The nanobody in this case covers a largely helical surface of a bacterial response regulator transcription factor, where aromatic and aliphatic side chains lie among acidic ones. All structures and binding effects described here are computed predictions, however plausible, and none has been measured.

Target: MKKYKVMIIDDDPVIRELLVINLQAKGYETLAMASGHEALEMFSQTVPDLILLDVMMPDIDGWEVLKIVRDHFEPDEVKILMLTAKNTERDKLIGKSILKADEYVTKPFDLPELFRLIEDLLGEQ

Starting nanobody: DVQLQASGGGSVQAGGSLRLSCVASQNNVIFVIMGWYRQVPGSQRERVALIANQRTIYAGSVEGRFTISRDNAKNSIYLQMNNLKPEDSAVYYCRAYRRETYWGQGTQVTVSS

In silico complex, binder last:
């Protein structure tokens, strides 16, 4: 049975724990990273199938992480779902569509809807 | 500052083999993502192979013929190229990432029919 690996990159420990608990309950392997640099270093240990990527982080922001991942991996190799806090961020994201995230979800997010999107990205329908 | 030195290119007839090597100048840097890219004149550089941890990814045109590997002790990555075709002719560049991206200078591969 194929077990997808999901990496969570968010500096908010409440969000990380919420997502880890729910992803594990759905049968996903999970890795929770508090920073962008920590997450990119972890690629030396494992490459995730999906990244849930917070935009606003203190070391490097989610846009920079997205750029680095896309510089190396195509969307069919690593899926990226951006977690954005504002509609203004969504507008900037649309204008920067060349960055090639697979999906965007606004915080606060609805867990059932988020997991439906995750299942769609990983092709589990 | 890290420098990548690529070597092993040359001329070979179709069906032949070559092994490319790429050595990093500093041995105290463990790279996170490494790869081989190639470029023909007038085209953009394309990814041929990538290795990150135990995951390897190949361009469809080379899958089954090329093998990427690494030796962390020697700070080296390799590309074994078997059953070479004329369309594999290009300048091959190694690439390594950790915090920054580093490129080698390239090595020419020429495959004649």
């Amino acid at each position: 049975m194929k077990k997808y690996k999901v990496m969570i990159i968010d500096d908010d420990p409440v969000i990380r724990e919420l997502l880890v608990i729910n992803l594990q309950a759905k049968g996903y392997e999970t890795l929770a990273m508090a920073s962008g640099h920590e997450a990119l270093e972890m690629f030396s240990q494992t490459v995730p199938d999906l990244i849930l990527l917070d935009v606003m982080m203190p070391d490097i922001d989610g846009w920079e992480v997205l750029k680095i991942v896309r510089d190396h991996f195509e969307p069919d190799e690593v899926k990226i779902l951006m977690l954005t806090a504002k509609n203004t961020e969504r507008d900037k994201l649309i204008g920067k569509s060349i960055l090639k995230a697979d999906e965007y979800v606004t915080k606060p997010f609805d867990l059932p809807e988020l997991f439906r999107l995750i299942e769609d990205l990983l092709g589990e329908q | 500052d890290v420098q990548l030195q690529a070597s092993g290119g040359g001329s070979v007839q179709a069906g032949g083999s070559l092994r490319l090597s790429c050595v990093a100048s500093q041995n105290n840097v463990i790279f996170v993502i490494m790869g081989w890219y190639r470029q023909v004149p007038g085209s953009q550089r394309e990814r041929v192979a990538l290795i990150a941890n135990q995951r390897t990814i190949y361009a469809g045109s080379v899958e089954g013929r090329f093998t990427i590997s690494r030796d962390n002790a020697k700070n080296s990555i390799y590309l074994q190229m078997n059953n070479l075709k004329p369309e594999d002719s290009a300048v091959y560049y190694c690439r390594a990432y950790r915090r920054e991206t580093y490129w080698g200078q390239g090595t020419q591969v020429t495959v004649s029919s």

Residues are numbered sequentially along each chain, not by an antibody scheme. The binder's Ile33, Leu50 and Ile57 gather around target Phe73, while its arginines 47, 95, 98 and 99 pair with target carboxylates. Each step makes replacements in the current lead, initially this design, and is judged against it.

## Step 1: Positions 57 and 99

With Ile57→Lys/Arg99→His, the modelled interface deteriorates sharply. In the lead, Ile57 rests against target Phe73 and Glu77, and Arg99 lies along His37 and forms a salt bridge with Glu41. The variant has no reliable pose. Lysine may cover the ring poorly, and histidine, short and mostly neutral, may lose the bridge.

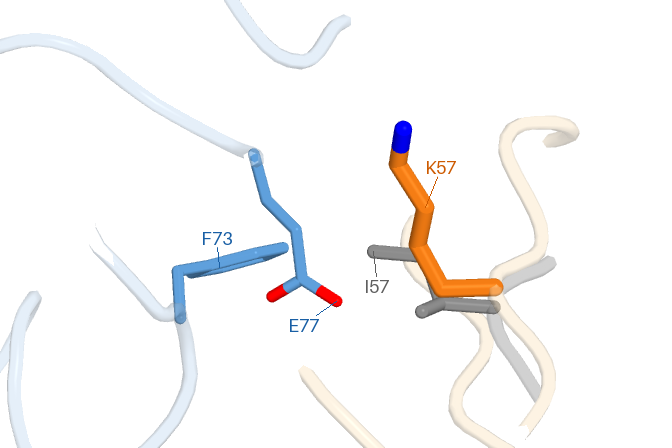
Ile57→Lys near Phe73 and Glu77, with the old side chain gray, the new one orange and target residues blue. Here and below, any dashes link polar atoms that lie close in one sampled model; only those that persist from model to model count as bonds in the text.

## Step 2: Positions 50, 53 and 57

Leu50→Tyr/Asn53→Thr/Ile57→Tyr brings a large deterioration, leaving the placement uncertain. Leu50 touches target His72 and Phe73, while Asn53 meets Ser44 and hydrogen-bonds to the Gln45 backbone. Two tyrosines could crowd Phe73, although the effect of threonine cannot be separated.

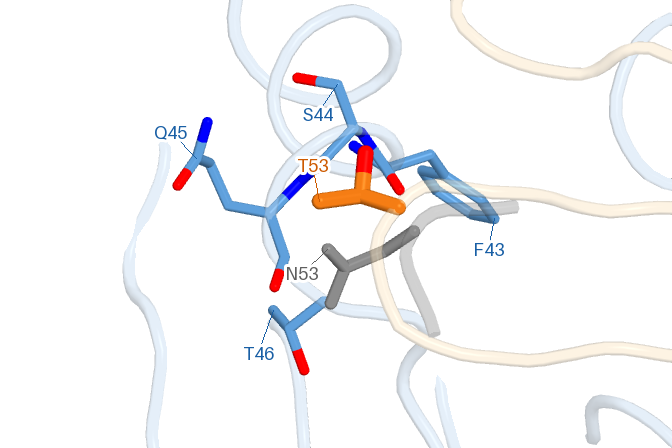
Asn53→Thr, overlaid on the lead's pose, near target Ser44 and Gln45.

## Step 3: Positions 53 and 95

After Asn53→Asp/Arg95→Gly, the modelled interface deteriorates greatly. Asp53 trades target Ser44 and Gln45 for a salt bridge with Lys5 and hydrogen bonds to Thr46 and the Val47 backbone. Glycine, however, gives up Arg95's salt bridge and backbone hydrogen bond to Asp71, along with its packing on His72. Binder Leu50 also leaves His72. The new polar contacts apparently cannot repay these losses.

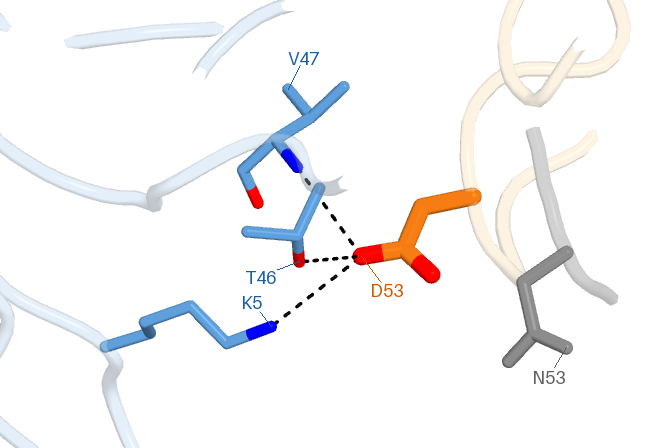
Asn53→Asp near target Lys5, Thr46 and Val47, with the old binder overlaid on the new pose.

## Step 4: Positions 55, 95 and 98

Arg55→Pro/Arg95→Leu/Arg98→Asn causes a steep deterioration, with no dependable pose. Arg55 lies on target Val47 and bonds to the Glu77 backbone, while Arg95 and Arg98 pair with Asp71 and Glu41. Removing three positive charges probably suits this acidic surface poorly, and proline may also distort CDR2.

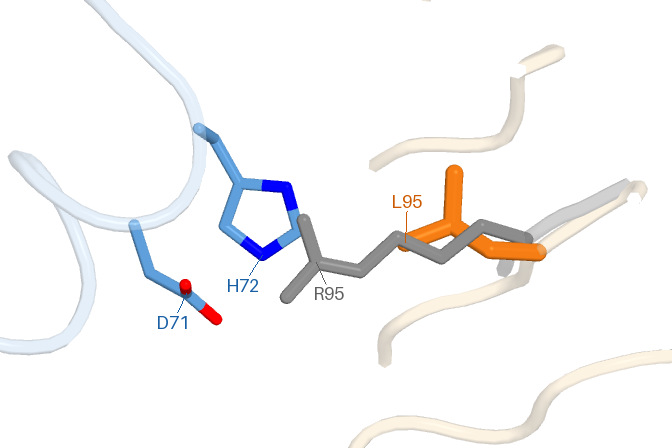
Arg95→Leu, overlaid on the lead's pose, near target Asp71 and His72.

## Step 5: Positions 50, 53 and 57

The modelled interface deteriorates heavily with Leu50→Val/Asn53→Tyr/Ile57→Gln, and no convincing pose emerges. Shorter valine and polar glutamine would thin the hydrophobic cover on target Phe73, while tyrosine may be too bulky for asparagine's place beside Gln45.

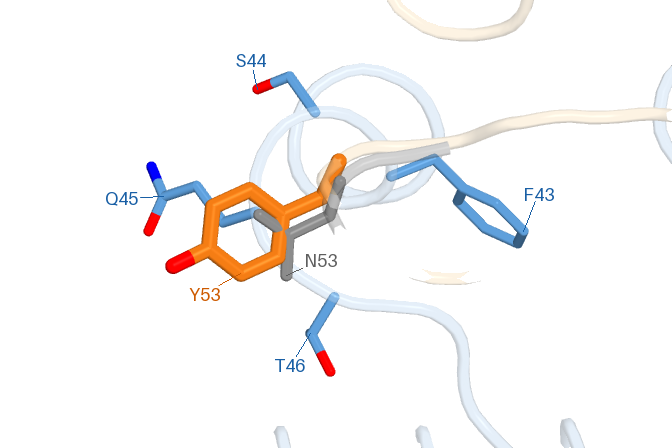
Asn53→Tyr near target Phe43, Ser44, Gln45 and Thr46.

## Step 6: Positions 50 and 53

Leu50→Ile/Asn53→Phe also produces a large deterioration and an unresolved placement. Isoleucine keeps leucine's volume but branches nearer the backbone, which could alter the fit against target His72 and Phe73. Phenylalanine adds bulk and cannot make a side-chain hydrogen bond to Gln45.

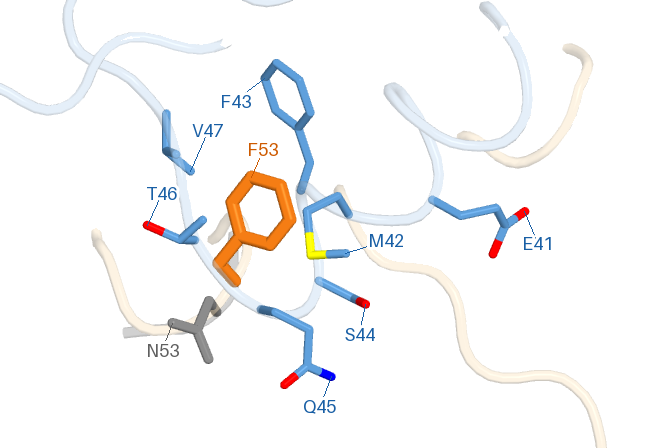
Asn53→Phe, overlaid on the lead's pose, near target residues Glu41 to Val47.

## Step 7: Positions 50 and 95

With Leu50→Ile/Arg95→Tyr, the modelled interface deteriorates severely. Ile50 retains the contacts with target His72 and Phe73. Tyr95 still touches His72 but makes neither of arginine's bonds to Asp71, and binder Arg98 stops packing against Glu41. Losing Asp71 is the likelier cause, though isoleucine may contribute.

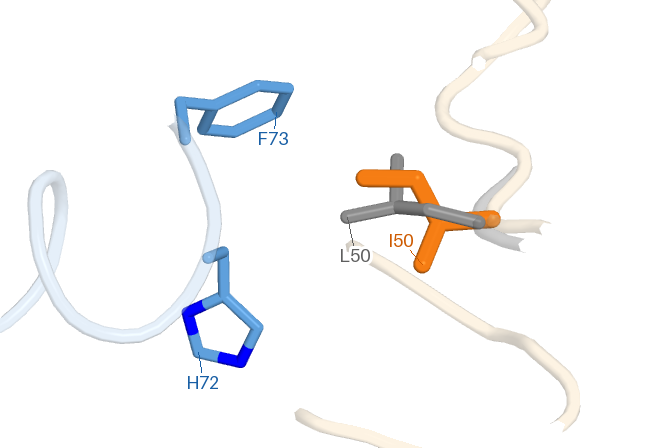
Leu50→Ile beside target His72 and Phe73.

## Step 8: Positions 33 and 101

Ile33→Val/Thr101→Ile leads to a major deterioration, without a trustworthy pose. Ile33 sits against target His72 and Phe73, whereas Thr101 only grazes His72. Valine may leave a gap at the rings, or isoleucine may be unsuited to the polar surroundings of position 101.

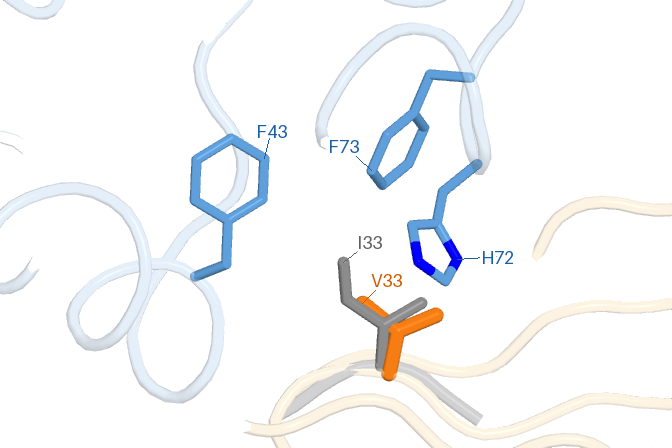
Ile33→Val, overlaid on the lead's pose, near target Phe43, His72 and Phe73.

## Step 9: Positions 32 and 95

Under Val32→Leu/Arg95→Leu, the modelled interface deteriorates drastically and the pose becomes uncertain. Val32 nestles against target Glu41, Phe43 and Ser44, where leucine may not fit. Leu95 cannot pair with Asp71, a shortcoming shared by glycine and tyrosine at this position.

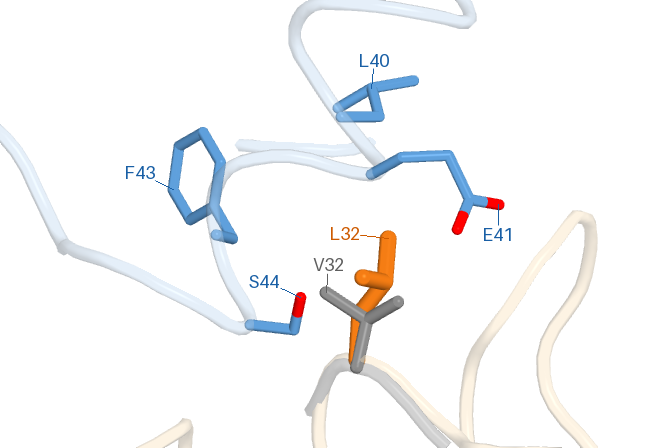
Val32→Leu, overlaid on the lead's pose, near target Glu41, Phe43 and Ser44.

## Step 10: Positions 30 and 101

With Ile30→Gly/Thr101→Asp, the modelled interface improves, and this variant becomes the current lead. Asp101 turns threonine's glancing contact with target His72 into a hydrogen bond, which plausibly outweighs the nearby like charge of Asp71. Position 30 makes no lasting target contact before or after, but glycine could help indirectly by relaxing CDR1.

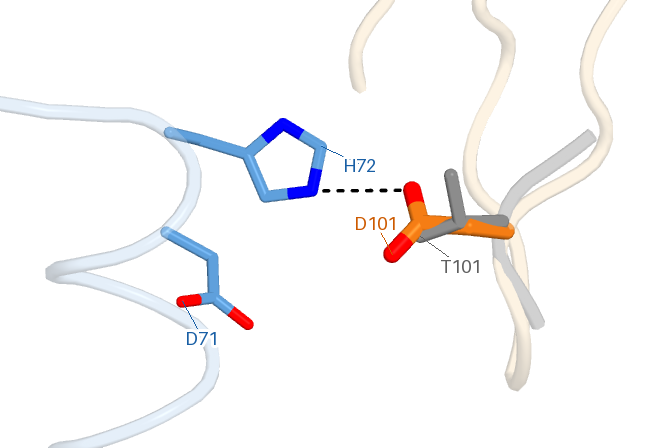
Thr101→Asp beside target Asp71 and His72.

## Step 11: Positions 55 and 101

Arg55→Asn/Asp101→Glu makes the modelled interface deteriorate. Asn55 still touches target Val47 but loses arginine's hydrogen bond to the Glu77 backbone. Glu101 keeps the bond to His72 and adds packing there, while remaining close to Asp71, and binder Ile33 gains contact with Phe43. The lost bond and positive charge seem to matter more than the added packing.

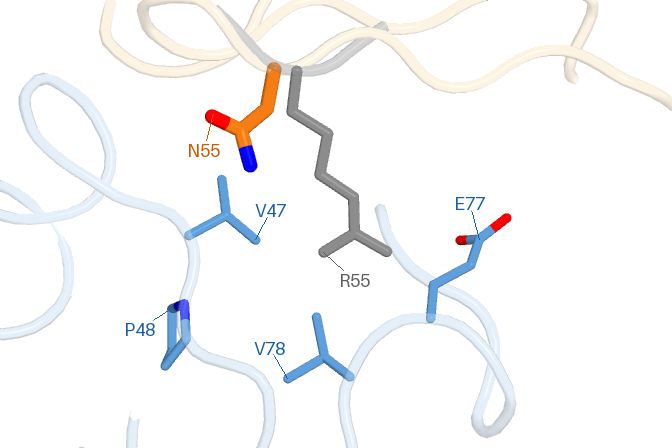
Arg55→Asn near target Val47, Pro48, Glu77 and Val78.

## Step 12: Positions 50, 52 and 99

A large deterioration follows Leu50→Ile/Ala52→Gly/Arg99→Lys, and no firm pose is found. Isoleucine changes the shape presented to target His72 and Phe73, glycine removes a methyl that brushes Phe43, Val47 and Phe73, and lysine offers Glu41 a different charged tip. Such modest changes do not readily explain so large an effect.

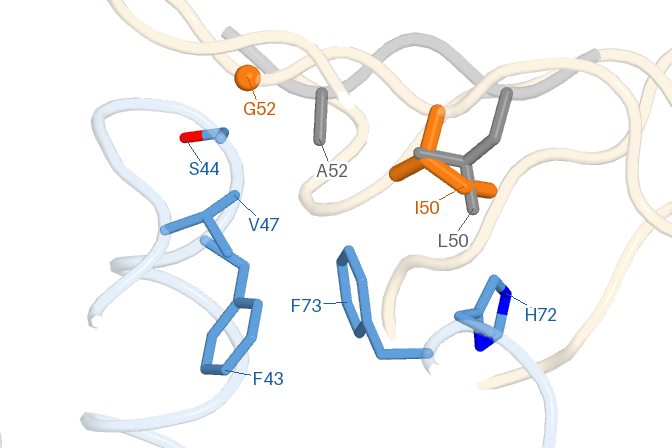
Leu50→Ile/Ala52→Gly near target Phe43, Val47, His72 and Phe73.

## Step 13: Positions 32 and 97

With Val32→Gln/Tyr97→Thr, the modelled interface deteriorates strongly, leaving the placement in doubt. In the current lead, Tyr97 spans target Leu40, Ile68 and His72, a surface probably too broad for threonine. Glutamine meanwhile puts a longer, polar chain where valine meets Phe43.

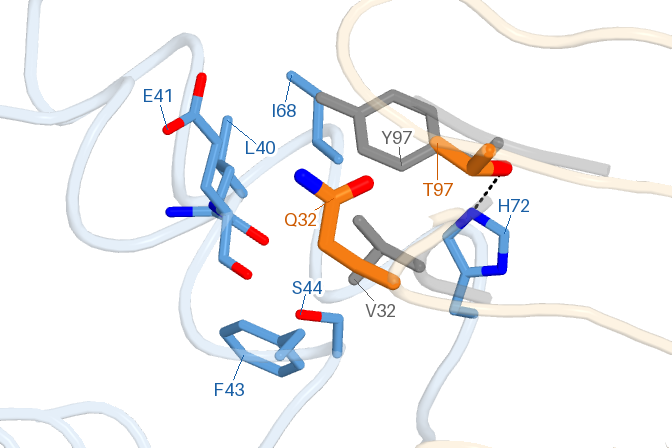
Val32→Gln/Tyr97→Thr near target Leu40, Phe43, Ile68 and His72.

## Step 14: Positions 57, 97 and 101

Ile57→His/Tyr97→Arg/Asp101→Asn results in a steep deterioration with no settled pose. Histidine is more polar than the isoleucine on target Phe73, and arginine brings charge toward hydrophobic Leu40 and Ile68. Asparagine removes the repulsion with Asp71 but may hold His72 less well.

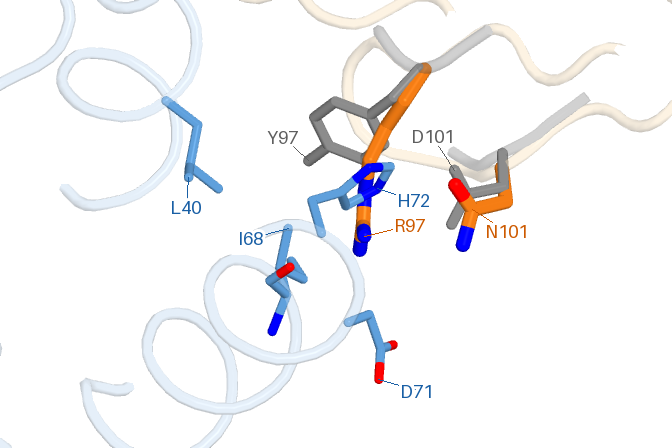
Tyr97→Arg/Asp101→Asn, overlaid on the lead's pose, near target Leu40, Ile68, Asp71 and His72.

## Step 15: Positions 55, 97 and 101

The modelled interface deteriorates greatly with Arg55→Glu/Tyr97→Ala/Asp101→Glu, and the pose is unreliable. Glu55 reverses the charge near target Glu77, and Ala97 removes the ring that covers Ile68 and His72. Glu101 permitted a defined pose in step 11, so suspicion falls mainly on the other two.

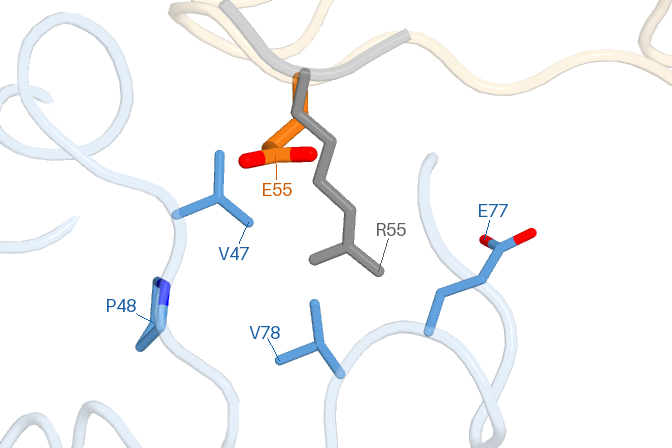
Arg55→Glu, overlaid on the lead's pose, near target Val47 and Glu77.

## Step 16: Positions 34, 53 and 98

With Met34→Val/Asn53→Ala/Arg98→Lys, the modelled interface improves, and the variant takes over as the current lead. Ala53 gives up target Ser44 and the hydrogen bond to Gln45, resting instead against Gln45 and Thr46. Lys98 preserves the salt bridge with Glu41, and position 34 has no persistent target contact either way. A small side chain at 53 may seat CDR2 better, but the credit cannot be divided.

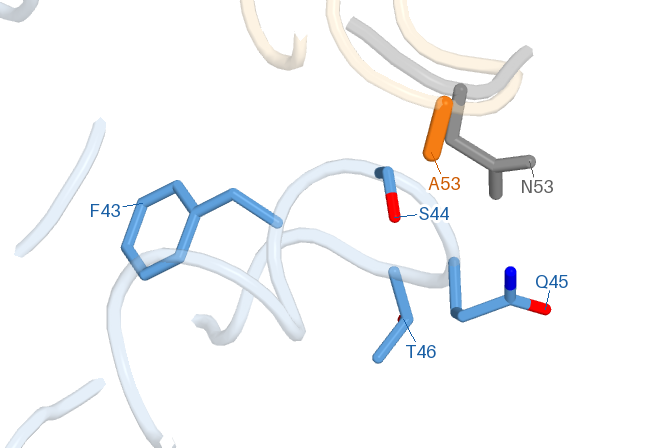
Asn53→Ala near target Ser44, Gln45 and Thr46.

## The resulting design

The best design carries Ile30→Gly/Thr101→Asp from step 10 and Met34→Val/Asn53→Ala/Arg98→Lys from step 16. Its modelled interface is confidently placed and greatly improved over the start.

Final nanobody: DVQLQASGGGSVQAGGSLRLSCVASQNNVGFVIVGWYRQVPGSQRERVALIAAQRTIYAGSVEGRFTISRDNAKNSIYLQMNNLKPEDSAVYYCRAYKREDYWGQGTQVTVSS

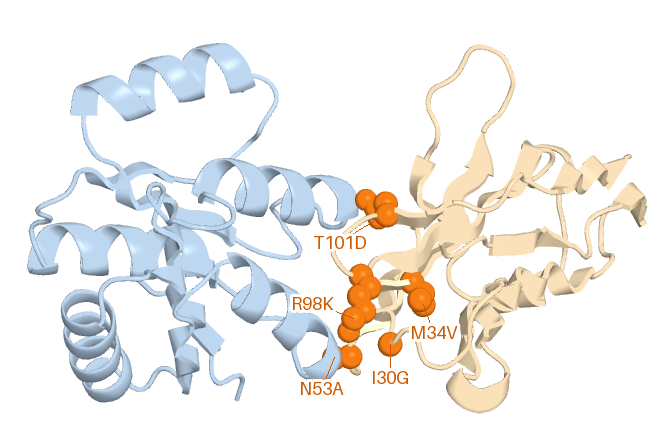
The final complex, with the target pale blue, the binder pale orange and side chains that differ from the start as orange spheres.

## What this target wants

The predictions favor aliphatic cover for target His72 and Phe73, supplied by binder Ile33, Leu50 and Ile57. Compact Val32 against Phe43 and aromatic Tyr97 against Ile68 and His72 extend this packing.

Around it, they favor basic side chains. Binder Arg47 pairs with target Glu77 and bonds to the His72 backbone, Arg55 and Arg95 bond to the backbones of Glu77 and Asp71, and Lys98 pairs with Glu41. In the final model, Arg99 hydrogen-bonds to His37, and neither it nor Arg95 retains its original salt bridge. Small Ala53 suits the target's Gln45 and Thr46, and Asp101 provides a hydrogen bond to His72.

The predictions disfavor removing arginine at binder position 55 or 95, adding aromatic bulk at 53, replacing the ring at 97, and reshaping the aliphatic cluster, even conservatively. Because every step combines replacements, each single-position preference remains an inference.